# Antibody recognition of a bacterial DUF433 domain-containing protein

Target, a bacterial DUF433 domain-containing protein: MVTTGSGSELIVRKPRVQGGEPVIRGTRVPVRSIVIATQEYDGDLARVAHAFTIDEAAVRAALAYYERHTADIDRSIWEHEQAALS

Starting antibody Fv, numbered sequentially along each chain: VH: QVQLQESGPGLVKPSETLSLTCTVSGYPISFYTIWGWIRQPPGKGLEWIGSIDHRGFTNYNPSLKTRVTISVDTSKNQFSLKLSSVTAADTAVYYCARGLPWYGYGGGRTVKAIRIWGQGTMVTVSS VL: QSALTQPPSASGSPGQSVTISCTGTSSDLGNLGRVSWYQQHPGKAPKLMIYEVSKRNSGVPDRFSGSKSGNTASLTVSGLQAEDEADYYCSSSQENGNLVFGGGTKLTVL

Predicted starting complex, target first:
């Protein structure tokens, strides 16, 4: 048997962190940023992990979260892109 | 390093179906992205044909929509183009491509830019 | 008959700056942040240079820059070099999911 710490809670929402959007626990790195960076680094998850100073396991947890919450994260990406244009 | 390579017959008879395959290396075809096809008639500009995303959603150029099918074969890490009822006007260099998703319309199912292009393959429709 | 209009040609001498325009409607371009530019050398596949109006693709020199004002997007190539001689295409991602290209501009380095 293996007892892993709170690995199932690698993705959290906190009111004062990134407006409450899902982030990597212990960081301010949003799931949406991981999704975007995965596209920008052409699927190289090690480079994504390095860029954000997080473990590759955390990158994978963010992508698994995205699979389960695709519409919410896609909307967050779109909203963030619209804000950057204004 | 992600690479895309087109393959298929270079010569197709009028009224038949043009069929091309793109082999993807360095990126799992089921991973988050969009796969597309673009063509360029000799000496002319670029024309978008359509796309398929990692979830199987397709988006086709309205002018070609009735003749186009784009599909994915995850077991071979390939995606394909079929263009039915071809004429001489379909003679072009055909490129397969990986696109960056546009997350506004279609929820990541449409392309905002073509990040990676295949080398292109010439298809001639000759009677 | 492209939805995006580019001049058919542009030219400049080495070291100069050249700007290539891309004009559309407000719905095809003016209200959109999804403008891209591609460089194509003869016999080669196109290569993404600029996307999201002004963002340089990886490996693209900073002498390539993009902007948009109203219904016109612009690609500026400063410090012009011989290898910049190519065809340049703009594109815009439409709201219906269609991707449209301009007719292309042949850039000649004199």
């Amino acid at each position: 048997m293996v007892t892993t710490g709170s690995g199932s809670e690698l993705i959290v929402r906190k009111p004062r962190v990134q407006g409450g959007e899902p982030v990597i626990r212990g960081t301010r790195v949003p799931v949406r940023s991981i999704v975007i960076a995965t596209q920008e680094y052409d699927g190289d998850l090690a480079r994504v992990a390095h860029a954000f100073t997080i473990d590759e396991a955390a990158v994978r947890a963010a992508l698994a979260y995205y699979e389960r919450h695709t519409a919410d994260i896609d909307r967050s990406i779109w909203e963030h892109e619209q804000a950057a244009l204004s | 390093q992600v690479q895309l390579q087109e393959s298929g017959p270079g010569l197709v008879k009028p009224s038949e179906t043009l069929s091309l395959t793109c082999t993807v290396s360095g990126y799992p075809i089921s991973f988050y992205t969009i796969w597309g096809w673009i063509r360029q008639p000799p000496g002319k500009g670029l024309e978008w044909i359509g796309s398929i995303d990692h979830r199987g959603f397709t988006n086709y150029n309205p002018s070609l929509k009735t003749r186009v099918t784009i599909s994915v074969d995850t077991s071979k890490n390939q995606f394909s183009l079929k263009l039915s009822s071809v004429t001489a006007a379909d003679t072009a260099v055909y490129y397969c491509a990986r696109g960056l998703p546009w997350y506004g319309y279609g929820g990541g199912r449409t392309v905002k830019a073509i990040r990676i292009w295949g080398q292109g393959t010439m298809v001639t429709v000759s009677s | 008959q492209s939805a995006l209009t580019q001049p058919p040609s542009a030219s400049g001498s080495p070291g100069q700056s050249v700007t290539i325009s891309c004009t559309g409607t407000s719905s095809d371009l003016g209200n959109l942040g999804r403008v891209s530019w591609y460089q194509q050398h003869p016999g080669k596949a196109p290569k993404l240079m600029i996307y999201e109006v002004s963002k340089r693709n990886s490996g693209v020199p900073d002498r390539f820059s993009g902007s948009k004002s109203g219904n016109t997007a612009s690609l500026t190539v400063s410090g012009l070099q011989a290898e910049d001689e190519a065809d340049y295409y703009c594109s815009s991602s439409q709201e219906n999911g269609n991707l449209v290209f301009g007719g292309g501009t042949k850039l000649t380095v004199l």

All structures and binding effects described here were predicted by computation, not measured in a laboratory.

## Mutant 1

Heavy Tyr27 to Arg, in CDR-H1, and light Tyr51 to His, in the framework, made predicted binding much weaker than in the starting design. The heavy tyrosine had rested against target loop residues Asp42 and Gly43, and the light one had hydrogen-bonded to target Glu40. The mutant could not be placed reliably, so there was no sign that arginine could exploit the nearby acid. The starting design remained the incumbent.

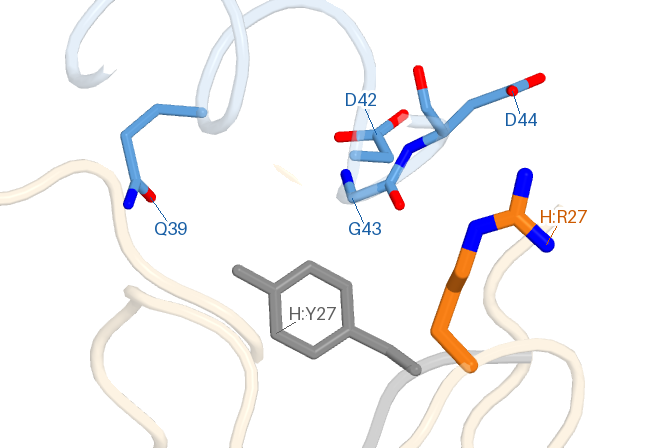
Heavy Tyr27 to Arg near target Gln39, Asp42, Gly43 and Asp44, with the old side chain gray, the new one orange and target residues blue. Throughout, dashed lines are the polar contacts of just the one model drawn; the description keeps to bonds found in a majority of the models.

## Mutant 2

With heavy Pro101 to Ile and Gly107 to Met, both in CDR-H3, predicted affinity rose sharply. Proline had leaned on target Gln39, whereas isoleucine made a backbone hydrogen bond to it, plausibly because it has the amide hydrogen that proline lacks. Methionine lay against target Trp78, where glycine had made no lasting contact. Heavy Trp102 also reached target Leu85, and the heavy Gly104 backbone bonded to target Gln82. Both substitutions passed into the new incumbent, their separate contributions unknown.

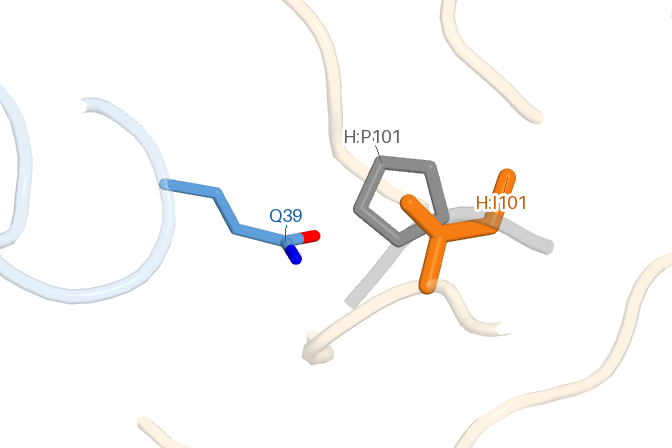
Heavy Pro101 to Ile beside target Gln39.

## Mutant 3

Heavy Arg98 to Asn and Trp102 to Asn, in CDR-H3, sent computed binding far down. Arg98 had hydrogen-bonded to the backbone of target Gln39 and formed a salt bridge with target Asp42; Trp102 had covered target Glu81 and Leu85. No dependable binding geometry emerged. Short, neutral asparagine cannot form a salt bridge, which may explain part of the loss.

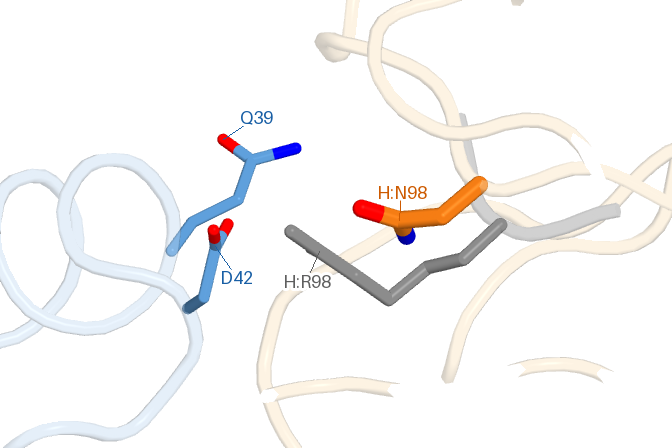
Heavy Arg98 to Asn near target Gln39 and Asp42.

## Mutant 4

A mutant combining heavy Gly26 to Tyr and Tyr32 to Phe in CDR-H1 with Tyr103 to Phe in CDR-H3 was predicted to bind far more weakly. Gly26 had grazed target Asp42, but Tyr26 found no regular partner. The antibody shifted: position 32 exchanged target Gln39 and Ile77 for Thr38 and Leu63, while position 103 left target Trp78 and Glu81 for the area around Val35 and Tyr66. Heavy His54 lost its hydrogen bonds to target Tyr66 and Asp74. The rearrangement, rather than any one missing hydroxyl, may have been the cost.

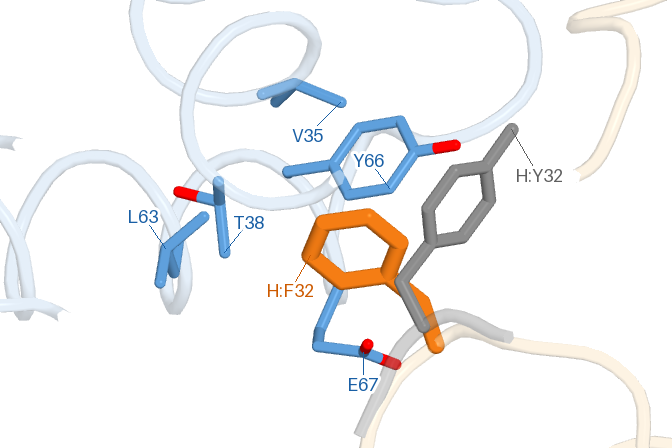
Heavy Tyr32 to Phe near target Val35, Thr38, Leu63, Tyr66 and Glu67, with the old binder laid onto the new pose.

## Mutant 5

After heavy Arg98 to Asn and Arg115 to Asn, at opposite ends of CDR-H3, predicted affinity fell steeply. Arg115 had bonded to the backbone of target Glu40 and formed salt bridges with target Glu40 and Asp42, sharing the latter with Arg98. The mutant's placement was uncertain. Removing both positive charges probably left this acidic patch poorly matched.

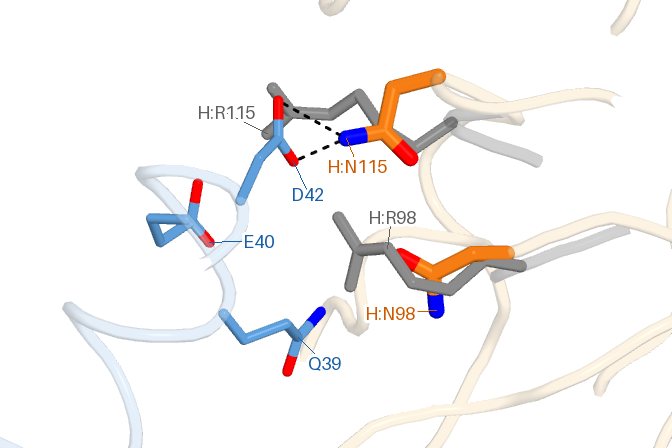
Heavy Arg115 to Asn and Arg98 to Asn near target Gln39, Glu40 and Asp42.

## Mutant 6

Heavy Arg98 to Tyr and Tyr105 to Ile, both in CDR-H3, lowered computed binding greatly. Tyr98 only brushed target Thr38, Gln39 and Asp42, without arginine's hydrogen bond or salt bridge, suggesting that bulk could not replace that polar chemistry. Ile105 gave up the tyrosine's contact with target Leu85. The heavy Gly104 bond to target Gln82 and a salt bridge from light Lys55 to target Glu40 also disappeared.

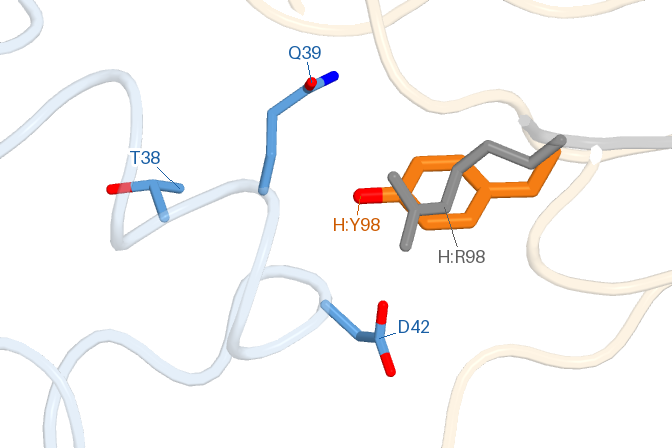
Heavy Arg98 to Tyr beside target Thr38, Gln39 and Asp42.

## Mutant 7

Heavy Phe31 to Leu in CDR-H1, with Gly99 to Ser and Trp102 to Thr in CDR-H3, gave stronger predicted binding. Leu31 settled against target Tyr66 instead of Thr38 and Leu63. Ser99, like glycine, only skimmed target Gln39, and Thr102 surrendered the contacts with target Glu81 and Leu85.

Further along, heavy Tyr105 gained target Ser86, heavy Gly106 made a backbone bond to target Gln82, and heavy Met107 traded its packing against target Trp78 for a backbone bond. The loop may have seated better along this helix. All three substitutions were carried forward in the new incumbent.

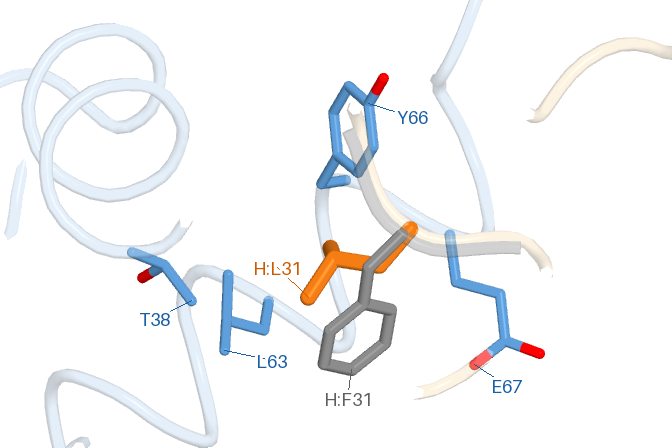
Heavy Phe31 to Leu among target Thr38, Leu63, Tyr66 and Glu67.

## Mutant 8

With heavy Arg55 to Asn in CDR-H2 and Gly106 to Asp in CDR-H3, computed binding went down. Arg55 had stretched over target Thr70 and Ala71 and formed a salt bridge with Asp74; asparagine offered only a hydrogen bond to that acid. Asp106 lost the backbone bond to target Gln82 and scarcely reached Trp78. Both substitutions made the antibody more negative, probably a poor match for an acidic surface.

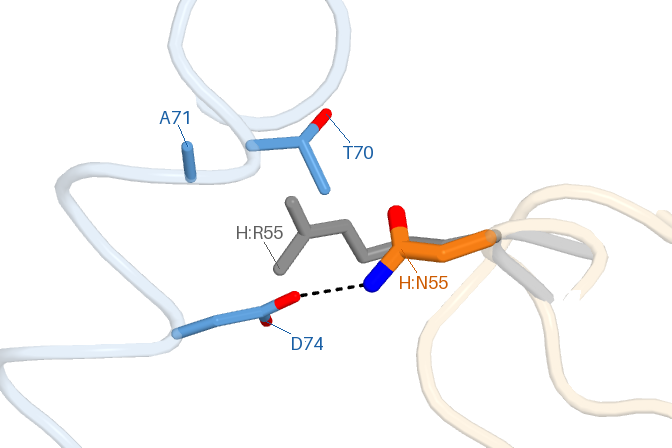
Heavy Arg55 to Asn near target Thr70, Ala71 and Asp74.

## Mutant 9

Heavy Tyr27 to Asn in CDR-H1 and Leu100 to Tyr in CDR-H3 caused a large fall in predicted affinity. Both original residues had lain against target Gln39, with Tyr27 also covering target Asp42 and Gly43. The model gave no trustworthy complex. As in mutant 1, losing the flat ring at heavy 27 may have mattered, although the larger residue at 100 could also have interfered.

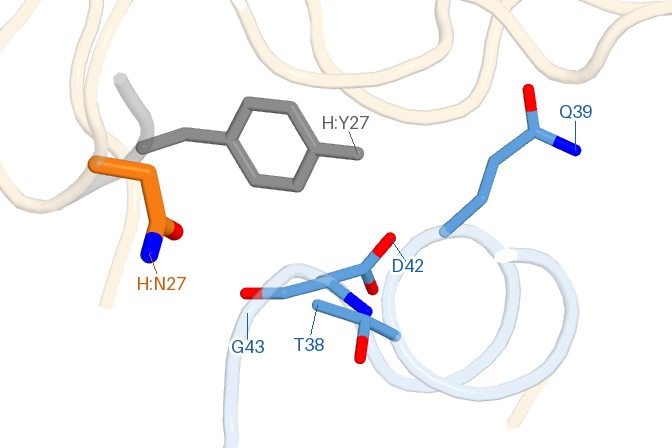
Heavy Tyr27 to Asn near target Thr38, Gln39, Asp42 and Gly43, with the mutant laid onto the incumbent's pose.

## Mutant 10

Combining heavy Tyr32 to Leu in CDR-H1 with Leu100 to Asn and Gly106 to Phe in CDR-H3 weakened predicted binding. Leu32 kept target Val35 and Gln39 but lost Tyr66, Asp74 and Ile77. Asn100 stayed against target Gln39 and added a hydrogen bond to Glu40. Phe106, like Asp106 earlier, lost the bond to target Gln82 and merely grazed Trp78, hinting that the loop favored glycine's flexibility here.

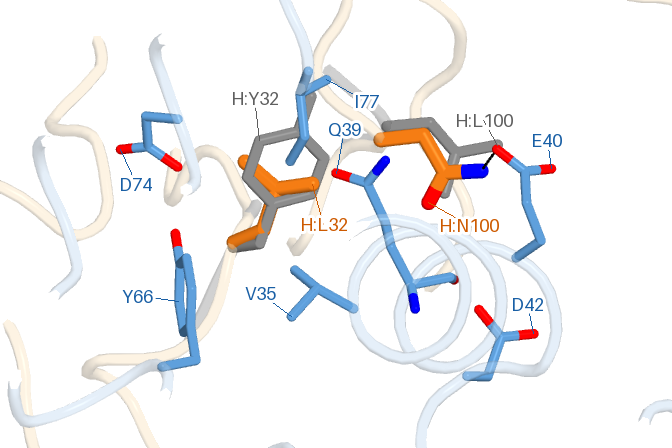
Heavy Tyr32 to Leu and Leu100 to Asn, with target Val35, Gln39, Glu40, Tyr66, Asp74 and Ile77.

## Mutant 11

Heavy Thr33 to Ser in CDR-H1, plus His54 to Asn and Arg55 to Lys in CDR-H2, left predicted affinity essentially unchanged. Position 33 remained at the fringe of target Gln39. Asn54 kept histidine's hydrogen bond to target Tyr66, though not the one to Asp74. Lys55 lost target Ala71 but preserved the Thr70 contact and Asp74 salt bridge. Similar chemistry apparently sufficed, even as the backbone bonds from heavy Gly106 and Met107 lapsed. Mutant 7 stayed the incumbent.

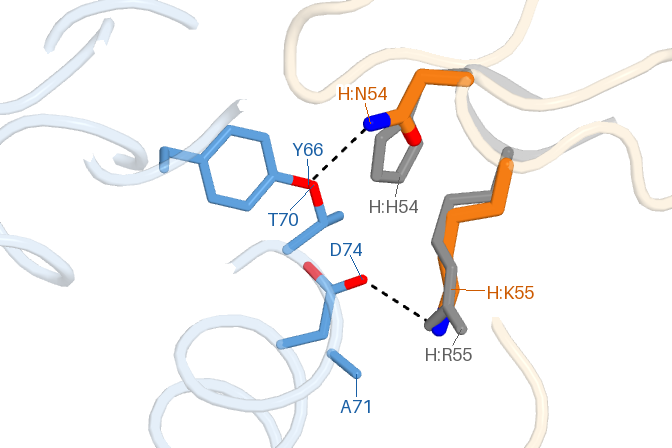
Heavy Arg55 to Lys and His54 to Asn near target Tyr66, Thr70, Ala71 and Asp74.

## Mutant 12

The CDR-H3 substitutions heavy Arg98 to Ser, Leu100 to Ser and Tyr103 to Phe drove computed binding sharply down. Ser98 no longer engaged the target, and heavy Tyr27 slipped off target Gln39 and Asp42. By contrast, Ser100 still touched target Gln39, while Phe103 retained target Trp78 and Glu81 and added Ile77. The missing arginine was therefore the likeliest cause.

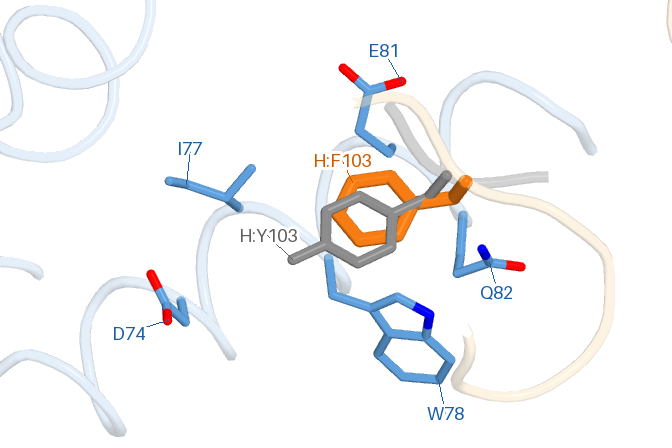
Heavy Tyr103 to Phe among target Asp74, Ile77, Trp78, Glu81 and Gln82.

## Mutant 13

Heavy Leu31 to Ser in CDR-H1 and Arg115 to Tyr in CDR-H3 produced a mutant predicted to bind much more weakly. Its position on the target was unresolved. Serine offered little nonpolar surface to replace leucine against target Tyr66, and tyrosine had no charge for target Glu40 and Asp42. Either deficit could have contributed.

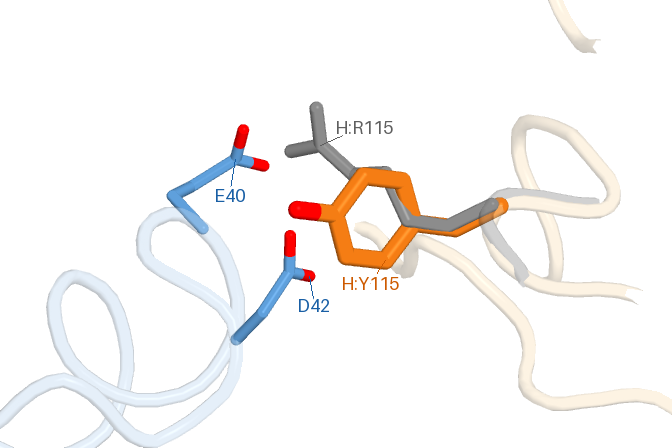
Heavy Arg115 to Tyr near target Glu40 and Asp42, with the mutant laid onto the incumbent's pose.

## Mutant 14

With heavy Arg98 to Lys, Leu100 to Tyr and Arg115 to Lys, all in CDR-H3, predicted binding was far weaker. Lys98 only skimmed target Gln39 and formed no salt bridge. Lys115 held target Asp42 but lost both interactions with Glu40, which Tyr100 now touched alongside Gln39. Since charge was conserved, the result suggested a need for arginine's broad guanidinium group, which can bond to several partners at once, though Tyr100 may have shared the blame.

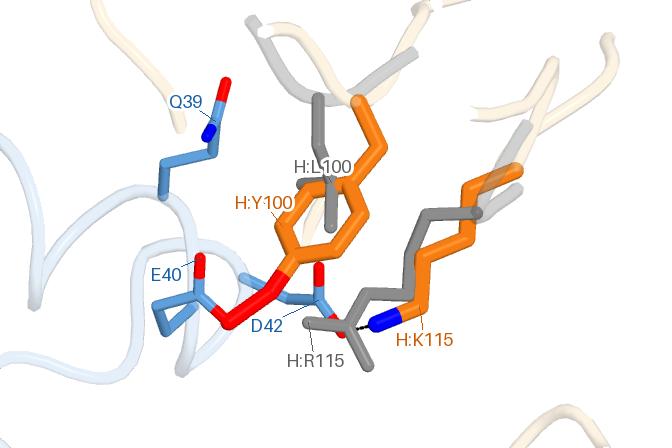
Heavy Arg115 to Lys and Leu100 to Tyr near target Gln39, Glu40 and Asp42.

## Mutant 15

Following heavy Arg55 to Lys in CDR-H2 and Arg98 to Trp in CDR-H3, predicted affinity fell a long way. Tryptophan lay against target Gln39 and Asp42 but reproduced neither the hydrogen bond nor the salt bridge. Lys55 now made only glancing contact with target Thr70 and Asp74. Because mutant 11 had tolerated that lysine, position 98 was the more probable source of the loss.

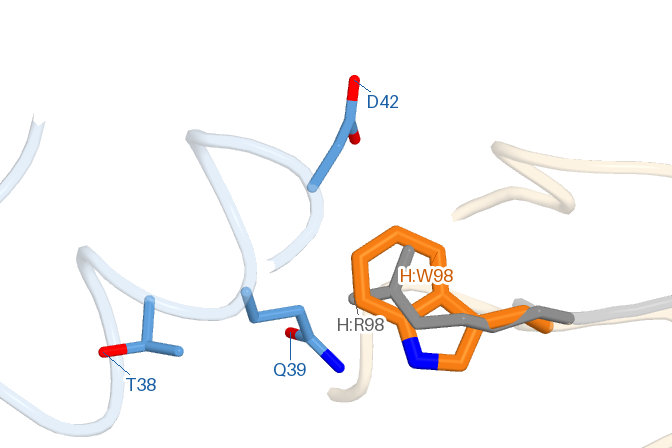
Heavy Arg98 to Trp beside target Thr38, Gln39 and Asp42.

## Mutant 16

Heavy Ser30 to Thr and Tyr32 to Leu in CDR-H1, with Tyr105 to Arg in CDR-H3, left computed binding about level. Thr30 hydrogen-bonded to target Glu67, where serine had lacked a regular partner. Leu32 kept target Val35, Gln39 and Ile77 but lost Tyr66 and Asp74. Arg105 only brushed target Gln82 and Leu85, replacing tyrosine's packing against Leu85 and Ser86. Gains, including a bond from heavy Thr102 to target Glu81, may have balanced the losses. The incumbent was retained.

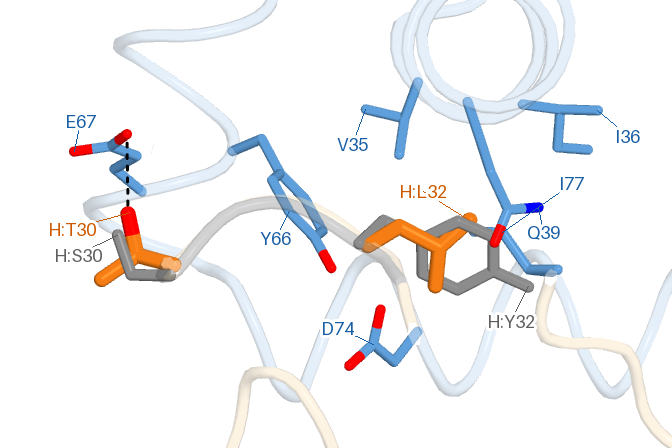
Heavy Tyr32 to Leu and Ser30 to Thr, with target Val35, Gln39, Tyr66, Glu67, Asp74 and Ile77.

## Mutant 17

Heavy Tyr32 to Val in CDR-H1, with Ile101 to Leu and Tyr103 to Asn in CDR-H3, made predicted binding much weaker. Val32 touched target Val35, Thr38 and Tyr66 but lost Gln39, Asp74 and Ile77. Leu101 preserved the backbone bond to target Gln39. Asn103 only grazed the helical surface where tyrosine had covered target Trp78 and Glu81. Shrinking both aromatic residues probably left too little packing.

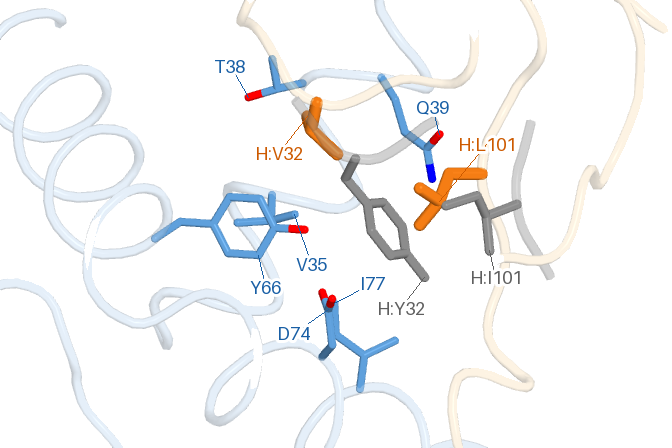
Heavy Tyr32 to Val and Ile101 to Leu, with target Val35, Thr38, Gln39, Tyr66, Asp74 and Ile77.

## What the target favored

Mutant 7 was the best design overall and was predicted to bind far more tightly than the start. It carried heavy Phe31 to Leu, Gly99 to Ser, Pro101 to Ile, Trp102 to Thr and Gly107 to Met.

Final sequence: VH: QVQLQESGPGLVKPSETLSLTCTVSGYPISLYTIWGWIRQPPGKGLEWIGSIDHRGFTNYNPSLKTRVTISVDTSKNQFSLKLSSVTAADTAVYYCARSLITYGYGMGRTVKAIRIWGQGTMVTVSS VL: QSALTQPPSASGSPGQSVTISCTGTSSDLGNLGRVSWYQQHPGKAPKLMIYEVSKRNSGVPDRFSGSKSGNTASLTVSGLQAEDEADYYCSSSQENGNLVFGGGTKLTVL

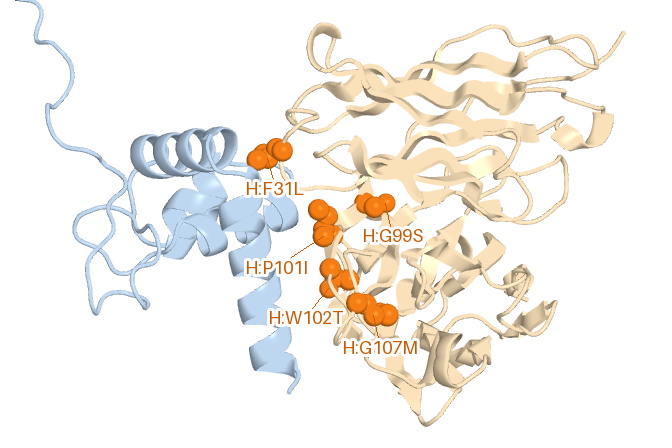
The final complex, with the target pale blue, the antibody pale orange and side chains that differ from the start as orange spheres.

The predictions favored arginines at heavy 98 and 115, facing target Gln39, Glu40 and Asp42, with heavy Tyr27 alongside. Every mutant replacing one of these had much weaker predicted binding, although each carried another substitution too. Near target Tyr66 and Asp74, they favored nonpolar Leu31, a hydrogen-bonding residue at heavy 54 and a positive one at 55. Tyrosine gave broad coverage at heavy 32, where leucine was tolerated in one combination.

Within heavy CDR-H3, the predictions favored a backbone free to hydrogen-bond at 101, and Tyr103, flexible Gly106 and Met107 along the target helix bearing Trp78 and Gln82. Tryptophan at 102 was dispensable. They argued against adding a side chain at 106, shrinking 32 and 103 together, or exchanging the arginines at 98 and 115 for neutral residues or even a pair of lysines.